The starting design was a helical minibinder of 63 residues that had no reliably modelled position on its target, a PAS fold-3 domain-containing protein from Prevotellaceae. All structures and outcomes described here were computed rather than measured.

Target sequence: MTQTTVYPKHRFYFNVETETGGQQIASELPSYRIACQHIKHYAKETGNQQEVYYIRLYRRKNHRCWSVLQCRVKFRDDQVLITGAKYIEHKNAA

Starting design: PEELYRIINELRADQSPAKIQEGVDRLKRSGISAKEFFSAALQMGDDMFEMAGVFDRVLEELQ

Predicted structure:
Amino acid sequence: MTQTTVYPKHRFYFNVETETGGQQIASELPSYRIACQHIKHYAKETGNQQEVYYIRLYRRKNHRCWSVLQCRVKFRDDQVLITGAKYIEHKNAA
Amino acid sequence: PEELYRIINELRADQSPAKIQEGVDRLKRSGISAKEFFSAALQMGDDMFEMAGVFDRVLEELQ
Repeated sequence: MTQTTVYPKHRFYFNVETETGGQQIASELPSYRIACQHIKHYAKETGNQQEVYYIRLYRRKNHRCWSVLQCRVKFRDDQVLITGAKYIEHKNAA
Repeated sequence: PEELYRIINELRADQSPAKIQEGVDRLKRSGISAKEFFSAALQMGDDMFEMAGVFDRVLEELQ
């Protein structure tokens, strides 16, 4: 009997991308805190302290995914600071 | 806002179906929107893998 183990995909997860160029620097993250850690590391590696980031919360259901919440953030003074947030309502998405 | 954080903390501690329904009912009675709930849970650093059941119910119940 061949058993194929497919772990359930997480139903909620975060992706992180830059505003400039839309580069995805991290995906399928479990928490906002971990998303911020990725931003901090990226900002320190690139030396760019003026970049703006988007942290997006996604929901995955019925083989579809869509964004639920989008946070616009900056890395400043060794902290990730939210500069805006947008809730994205997806009525009839099911 | 203190009510919202209190509800979230209680849901972190116990995610049984009965407790989730109680929490959602409290959110409704308090007039808390889905946006407010997700923003607060996000700021509190909730693990979305562990809280998925709560978030599913919030999306179903808060419109």

Each design was made from the best one so far, the running best, and compared with it. Replacements always refer to binder residues.

## Design 1: L42H

L42H put a polar histidine in place of a leucine in helix 3 whose contacts were undefined. Of the two, the running best and the L42H variant, the better predicted binder was the running best. The variant could not be placed reliably either, so the loss of a hydrophobic side chain was only a possible cause.

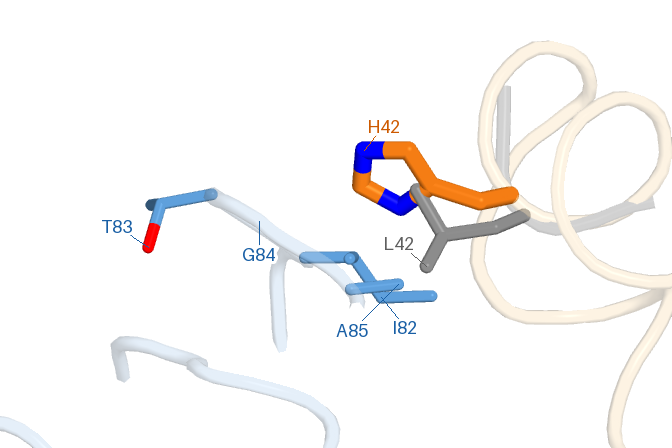
L42H, with the old binder laid onto the new pose, showing the old side chain in gray, the new one in orange and target I82, T83, G84 and A85 in blue. In every panel, a dashed line is a polar contact in that particular model; the text counts only contacts that most of the models share.

## Design 2: D56F

D56F exchanged an aspartate in helix 4, with no assignable partners, for an aromatic ring. Under D56F, the modelled interface became weaker. Placement remained uncertain, leaving open whether the lost charge or the added bulk mattered.

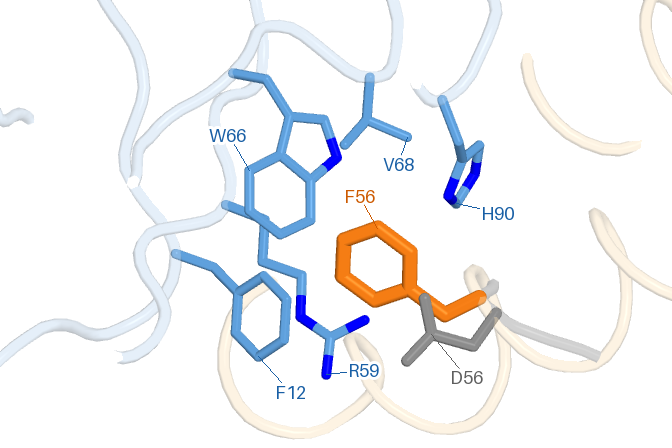
D56F, with the old binder laid onto the new pose, beside target F12, R59, W66, V68 and H90.

## Design 3: D56Y

The same aspartate became tyrosine, whose ring carries a hydroxyl that can form hydrogen bonds. The D56Y variant was predicted to leave the binder less able to bind the target. No dependable contacts emerged, but the hydroxyl was apparently no substitute for a carboxylate.

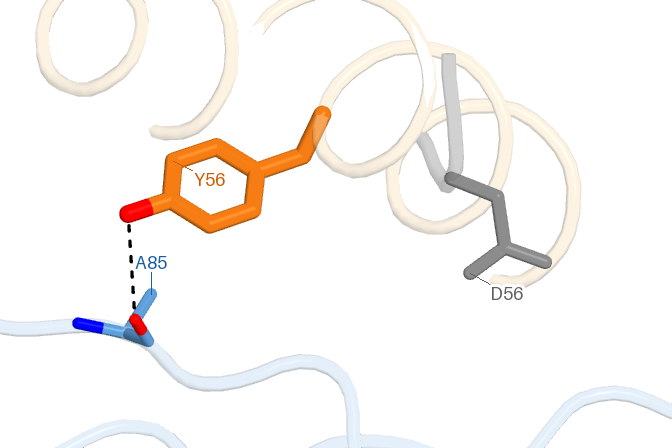
D56Y, with the old binder laid onto the new pose, beside target A85.

## Design 4: F49A and D56A

This design cut two side chains back to methyl groups, those of binder F49, in the loop before helix 4, and binder D56. After F49A and D56A, the predicted affinity was lower. The binding mode was unresolved before and after, and the loss could not be assigned to either replacement alone.

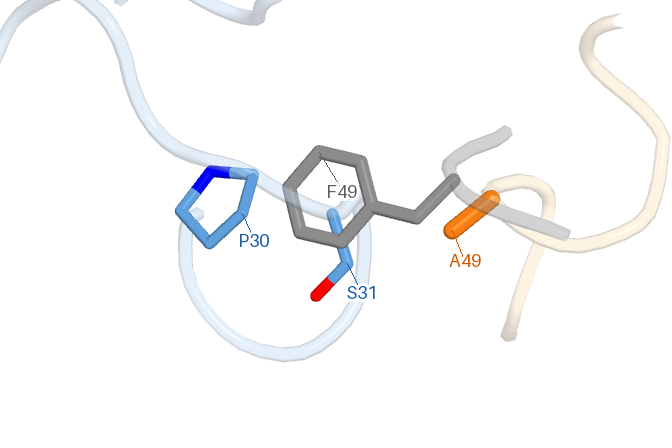
F49A, with the old binder laid onto the new pose, beside target P30 and S31.

## Design 5: K35L and F49V

K35L removed a positive charge from helix 3, while F49V put a smaller, branched side chain in the loop. Neither original residue had established contacts. As a variant of the running best, this design was predicted to be about equally effective, and it was not kept. Its uncertain structure could not distinguish two neutral changes from two that cancelled.

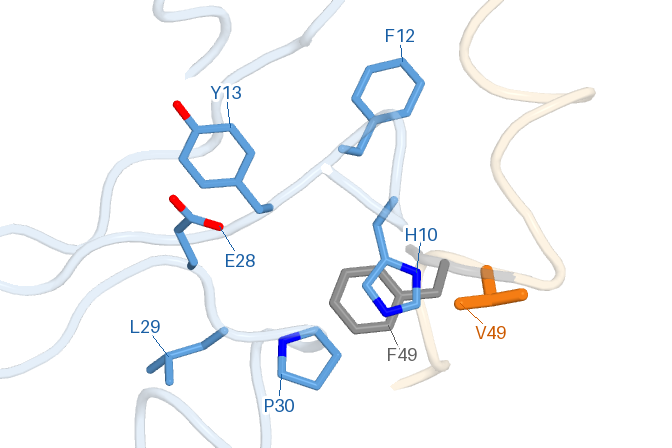
F49V with target H10, F12, Y13, E28, L29 and P30.

## Design 6: L42Y and L59V

Two binder leucines with unknown partners changed together: L42Y enlarged one in helix 3, and L59V shortened one in helix 4. Between the running best and this variant, the better computed binder was the running best. The variant found no convincing position on the target, and the two effects could not be separated.

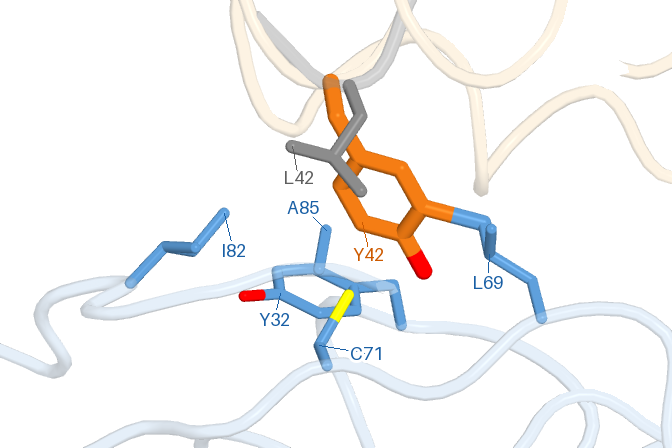
L42Y, with the old binder laid onto the new pose, beside target Y32, L69, C71, I82 and A85.

## Design 7: L42Y

Here L42Y was made alone, leaving binder L59 intact. Under L42Y, the predicted interface became weaker, so the tyrosine was unfavorable by itself. Contacts were again undefined, although the histidine and tyrosine results together suggested that rings with polar groups suited this position less well than leucine.

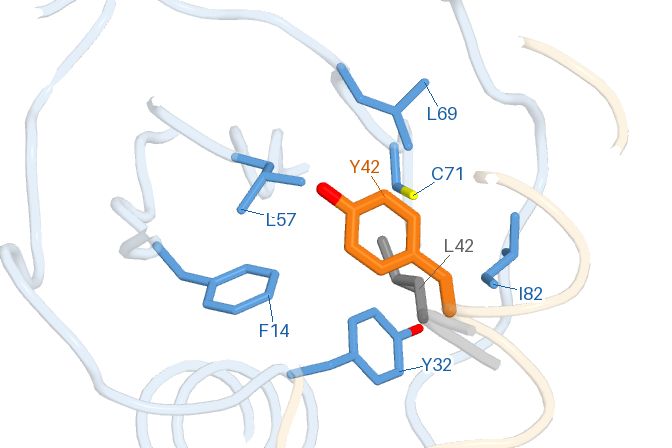
L42Y with target F14, Y32, L57, L69, C71 and I82.

## Design 8: K35R and F49N

K35R preserved the positive charge in helix 3, and F49N replaced the loop's phenyl ring with a small polar amide. The variant was expected to leave the binder about as able to bind the target as before, and it was not carried forward. Neither complex was defined well enough to explain why losing the ring was tolerated in this pair.

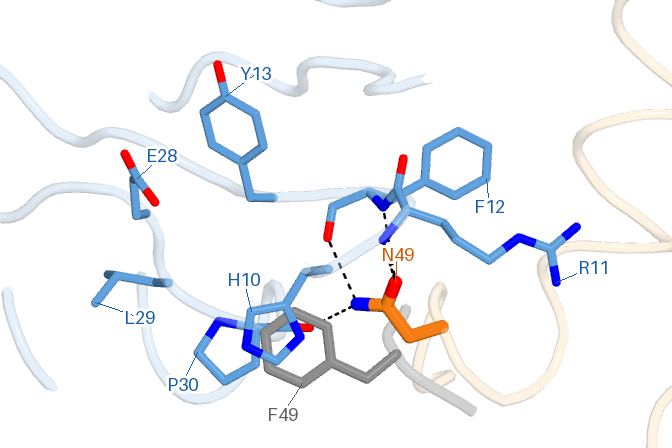
F49N with target H10, R11, F12, Y13, E28, L29 and P30.

## Design 9: M48P

M48P replaced a flexible loop methionine, whose partners were unresolved, with proline. After M48P, the computed affinity was lower. Proline restricts the backbone and lacks methionine's hydrophobic reach. Either could have mattered, but no trustworthy placement was available to decide.

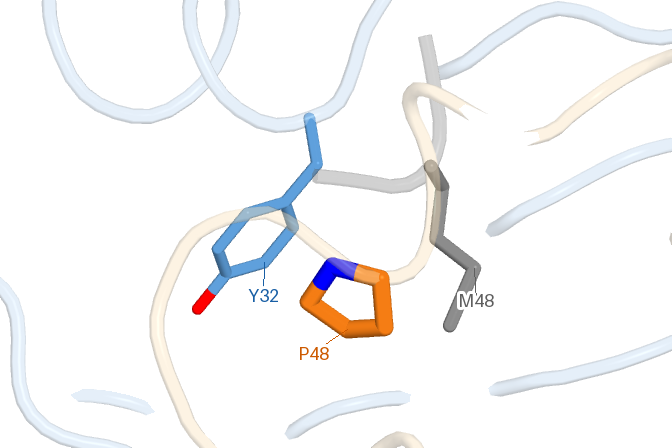
M48P, with the old binder laid onto the new pose, beside target Y32.

## Design 10: F55K

F55K put a charged lysine in place of a helix 4 phenylalanine with undetermined contacts. As a variant of the running best, F55K was a weaker predicted binder. Its position was also uncertain. The lost ring may have supported hydrophobic packing, either within the binder or against the target.

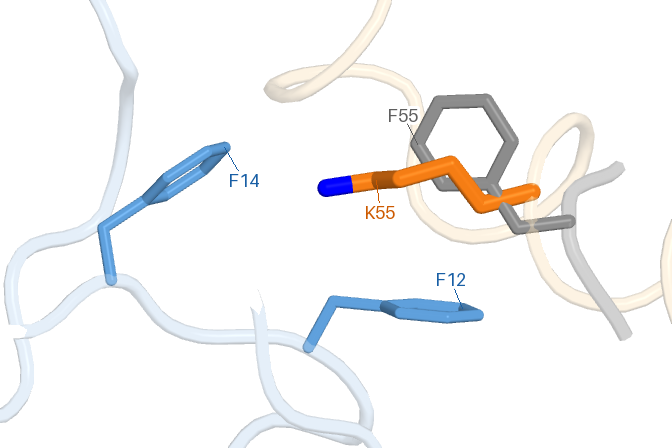
F55K with target F12 and F14.

## Design 11: K35I

K35I exchanged the helix 3 lysine for a hydrophobic, beta-branched residue. Of the running best and the K35I variant, the running best was predicted to bind better. Neither offered reliable contacts. Since leucine had been tolerated here alongside F49V, isoleucine's lower helix preference was one possible reason.

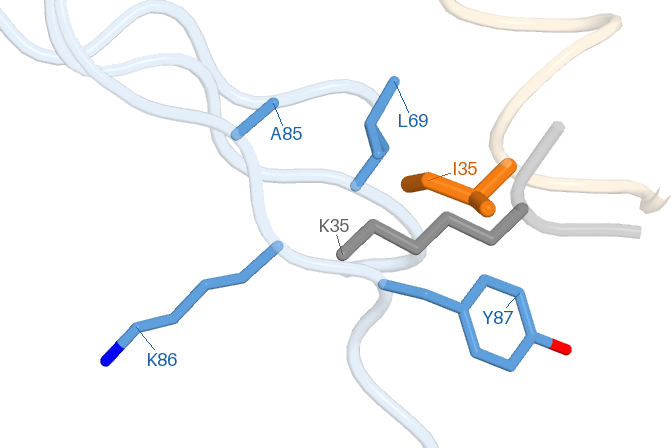
K35I with target L69, A85, K86 and Y87.

## Design 12: D56L

D56L replaced the helix 4 aspartate with a nonpolar side chain of roughly similar shape. Under D56L, the computed interface became weaker. The binding mode stayed unresolved, but every design lacking this aspartate had fared worse, which pointed to a role for its carboxylate.

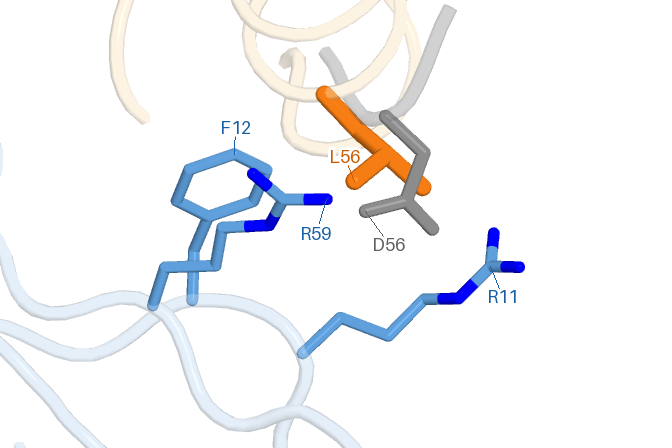
D56L with target R11, F12 and R59.

## Design 13: G53D

G53D added an acidic side chain to helix 4, at a glycine with no assignable contacts. The G53D variant was predicted to leave the binder better able to bind the target, and it became the running best. The binder now took up a well-defined position, in which its D53 formed a salt bridge with target R11. This charge pair probably helped fix its orientation, and replacing a flexible glycine may also have steadied the helix.

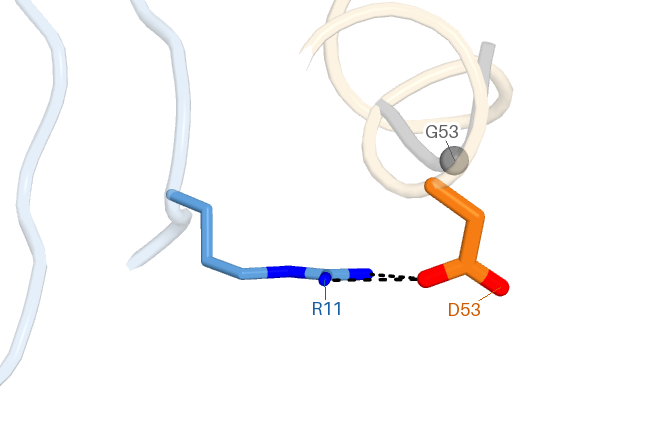
G53D with target R11.

## Design 14: L42I and D53Y

L42I moved the branch point of a helix 3 side chain that had rested against target F14, Y32, L69 and C71. D53Y replaced the aspartate paired with target R11. After both replacements, the predicted affinity was lower, and the G53D design remained the running best. The variant no longer had a dependable position. Tyrosine cannot supply aspartate's salt bridge, and isoleucine may have fitted the hydrophobic patch less well, but neither effect was isolated.

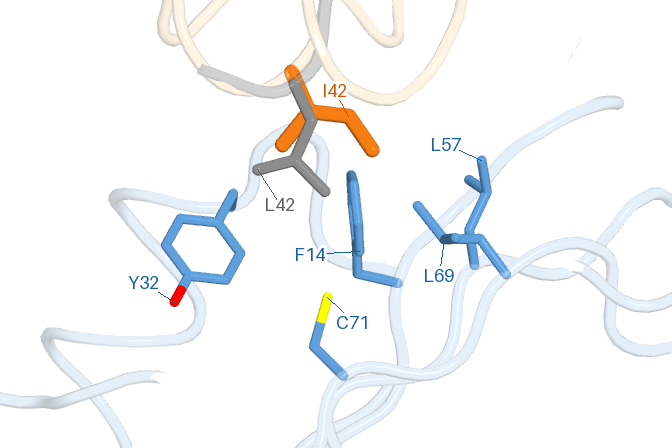
L42I, with the variant laid onto the earlier design's pose, beside target F14, Y32, L57, L69 and C71.

## Design 15: D46V and E60Q

D46V and E60Q removed two negative charges at the margins of the interface. Binder D46, in the loop, had only grazed target P30 and S31, and binder E60, in helix 4, had just reached target K61. As a variant of the running best, this design was a far stronger predicted binder, and both replacements were carried forward with G53D.

Binder V46 still only brushed target P30 and S31, and binder Q60 made no consistent target contact, so the contacts did not explain the large gain. A lower cost of shedding water near the interface or a change in loop shape was possible, and neither replacement could be credited alone.

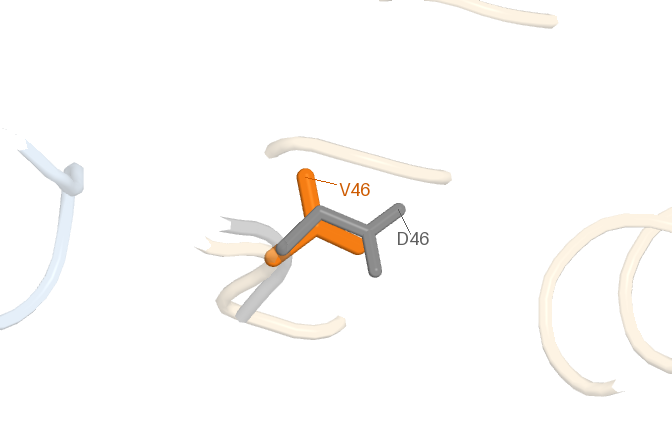
D46V, with no target residue close enough to be drawn.

## Design 16: F49H

F49H put a smaller, more polar ring in the loop, where the phenylalanine had lain against target H10, Y13, E28, L29 and P30. Of the two, the running best and the F49H variant, the better predicted binder was the running best. Binder H49 formed a hydrogen bond to target H10 and stayed against target H10 and P30, but lost the other contacts. The new bond apparently did not make up for the reduced packing.

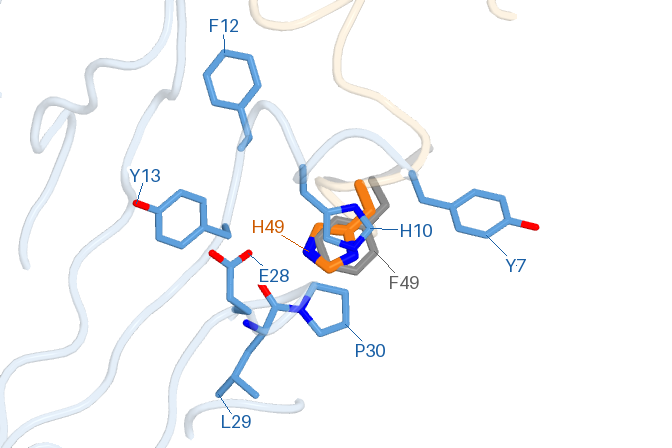
F49H with target Y7, H10, F12, Y13, E28, L29 and P30.

## Design 17: F49Y

F49Y kept the ring that met target H10, Y13, E28, L29 and P30 and added a hydroxyl at its tip. Under F49Y, the modelled interface became far weaker, and the phenylalanine was retained. The variant could not be placed with confidence. In this binding mode, the site may have lacked either room or a hydrogen-bond partner for the hydroxyl.

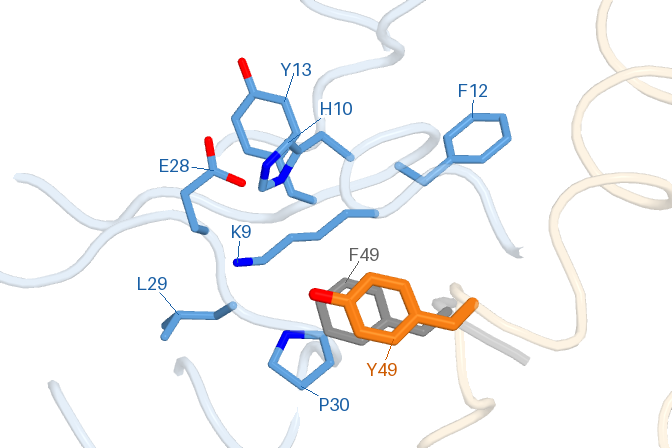
F49Y with target K9, H10, F12, Y13, E28, L29 and P30.

## Design 18: M48F

M48F introduced an aromatic ring in the loop. The methionine had nestled against target F12, F14 and L57, with a hydrogen bond between its backbone and that of target P30. The M48F variant was predicted to leave the binder better able to bind the target, and it became the running best. Binder F48 kept the same partners and the backbone bond. Its larger, more rigid side chain probably fitted this aromatic, hydrophobic surface more fully, a reading consistent with the earlier loss on changing to the shorter proline.

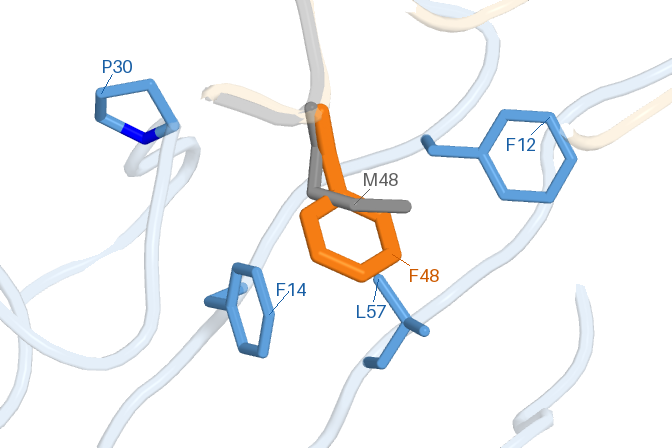
M48F with target F12, F14, P30 and L57.

## The best design and the target's preferences

The best design overall carried D46V, M48F, G53D and E60Q. It was predicted to bind far better than the starting design, and its interface was modelled with confidence.

Final design: PEELYRIINELRADQSPAKIQEGVDRLKRSGISAKEFFSAALQMGVDFFEMADVFDRVLQELQ

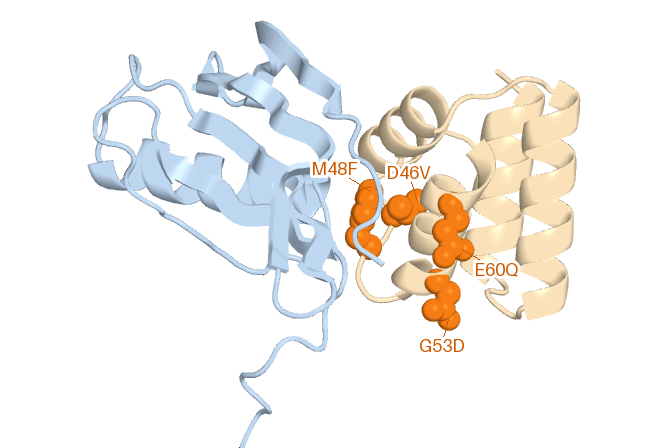
The whole final complex, with the target in pale blue, the binder in pale orange and the side chains that differ from the start as orange spheres.

The predictions favored a broad hydrophobic contact around target F12 and F14. From helix 3, binder F38 met target F12, L57, V68 and Y87, binder L42 covered target F14, Y32, L69 and C71, and binder K35 lay against target Y87. Binder F48 and F49 in the loop and A52, F55 and L59 in helix 4 all touched target F12. The preferred binder side chains were leucine at 42 and phenylalanine at 48, 49 and 55. Binder F38 and A52 were never varied, and L59 never alone, so their roles rested on the modelled structure.

Beside this patch, the predictions favored aspartates facing the target's arginines: binder D53 paired with target R11, and binder D56 with target R11 and R59. Negative charge was not favored everywhere, since neutral residues at the peripheral binder positions 46 and 60 did far better as a pair.

The binder changes that the predictions argued against were loss of the aspartate at 53 or 56, histidine or tyrosine at 42, isoleucine at 35, proline at 48 and lysine at 55. At 49, valine and asparagine were tolerated in paired replacements while the binder had no defined position. Once it had one, the predictions favored plain phenylalanine over histidine and, by a wide margin, over tyrosine.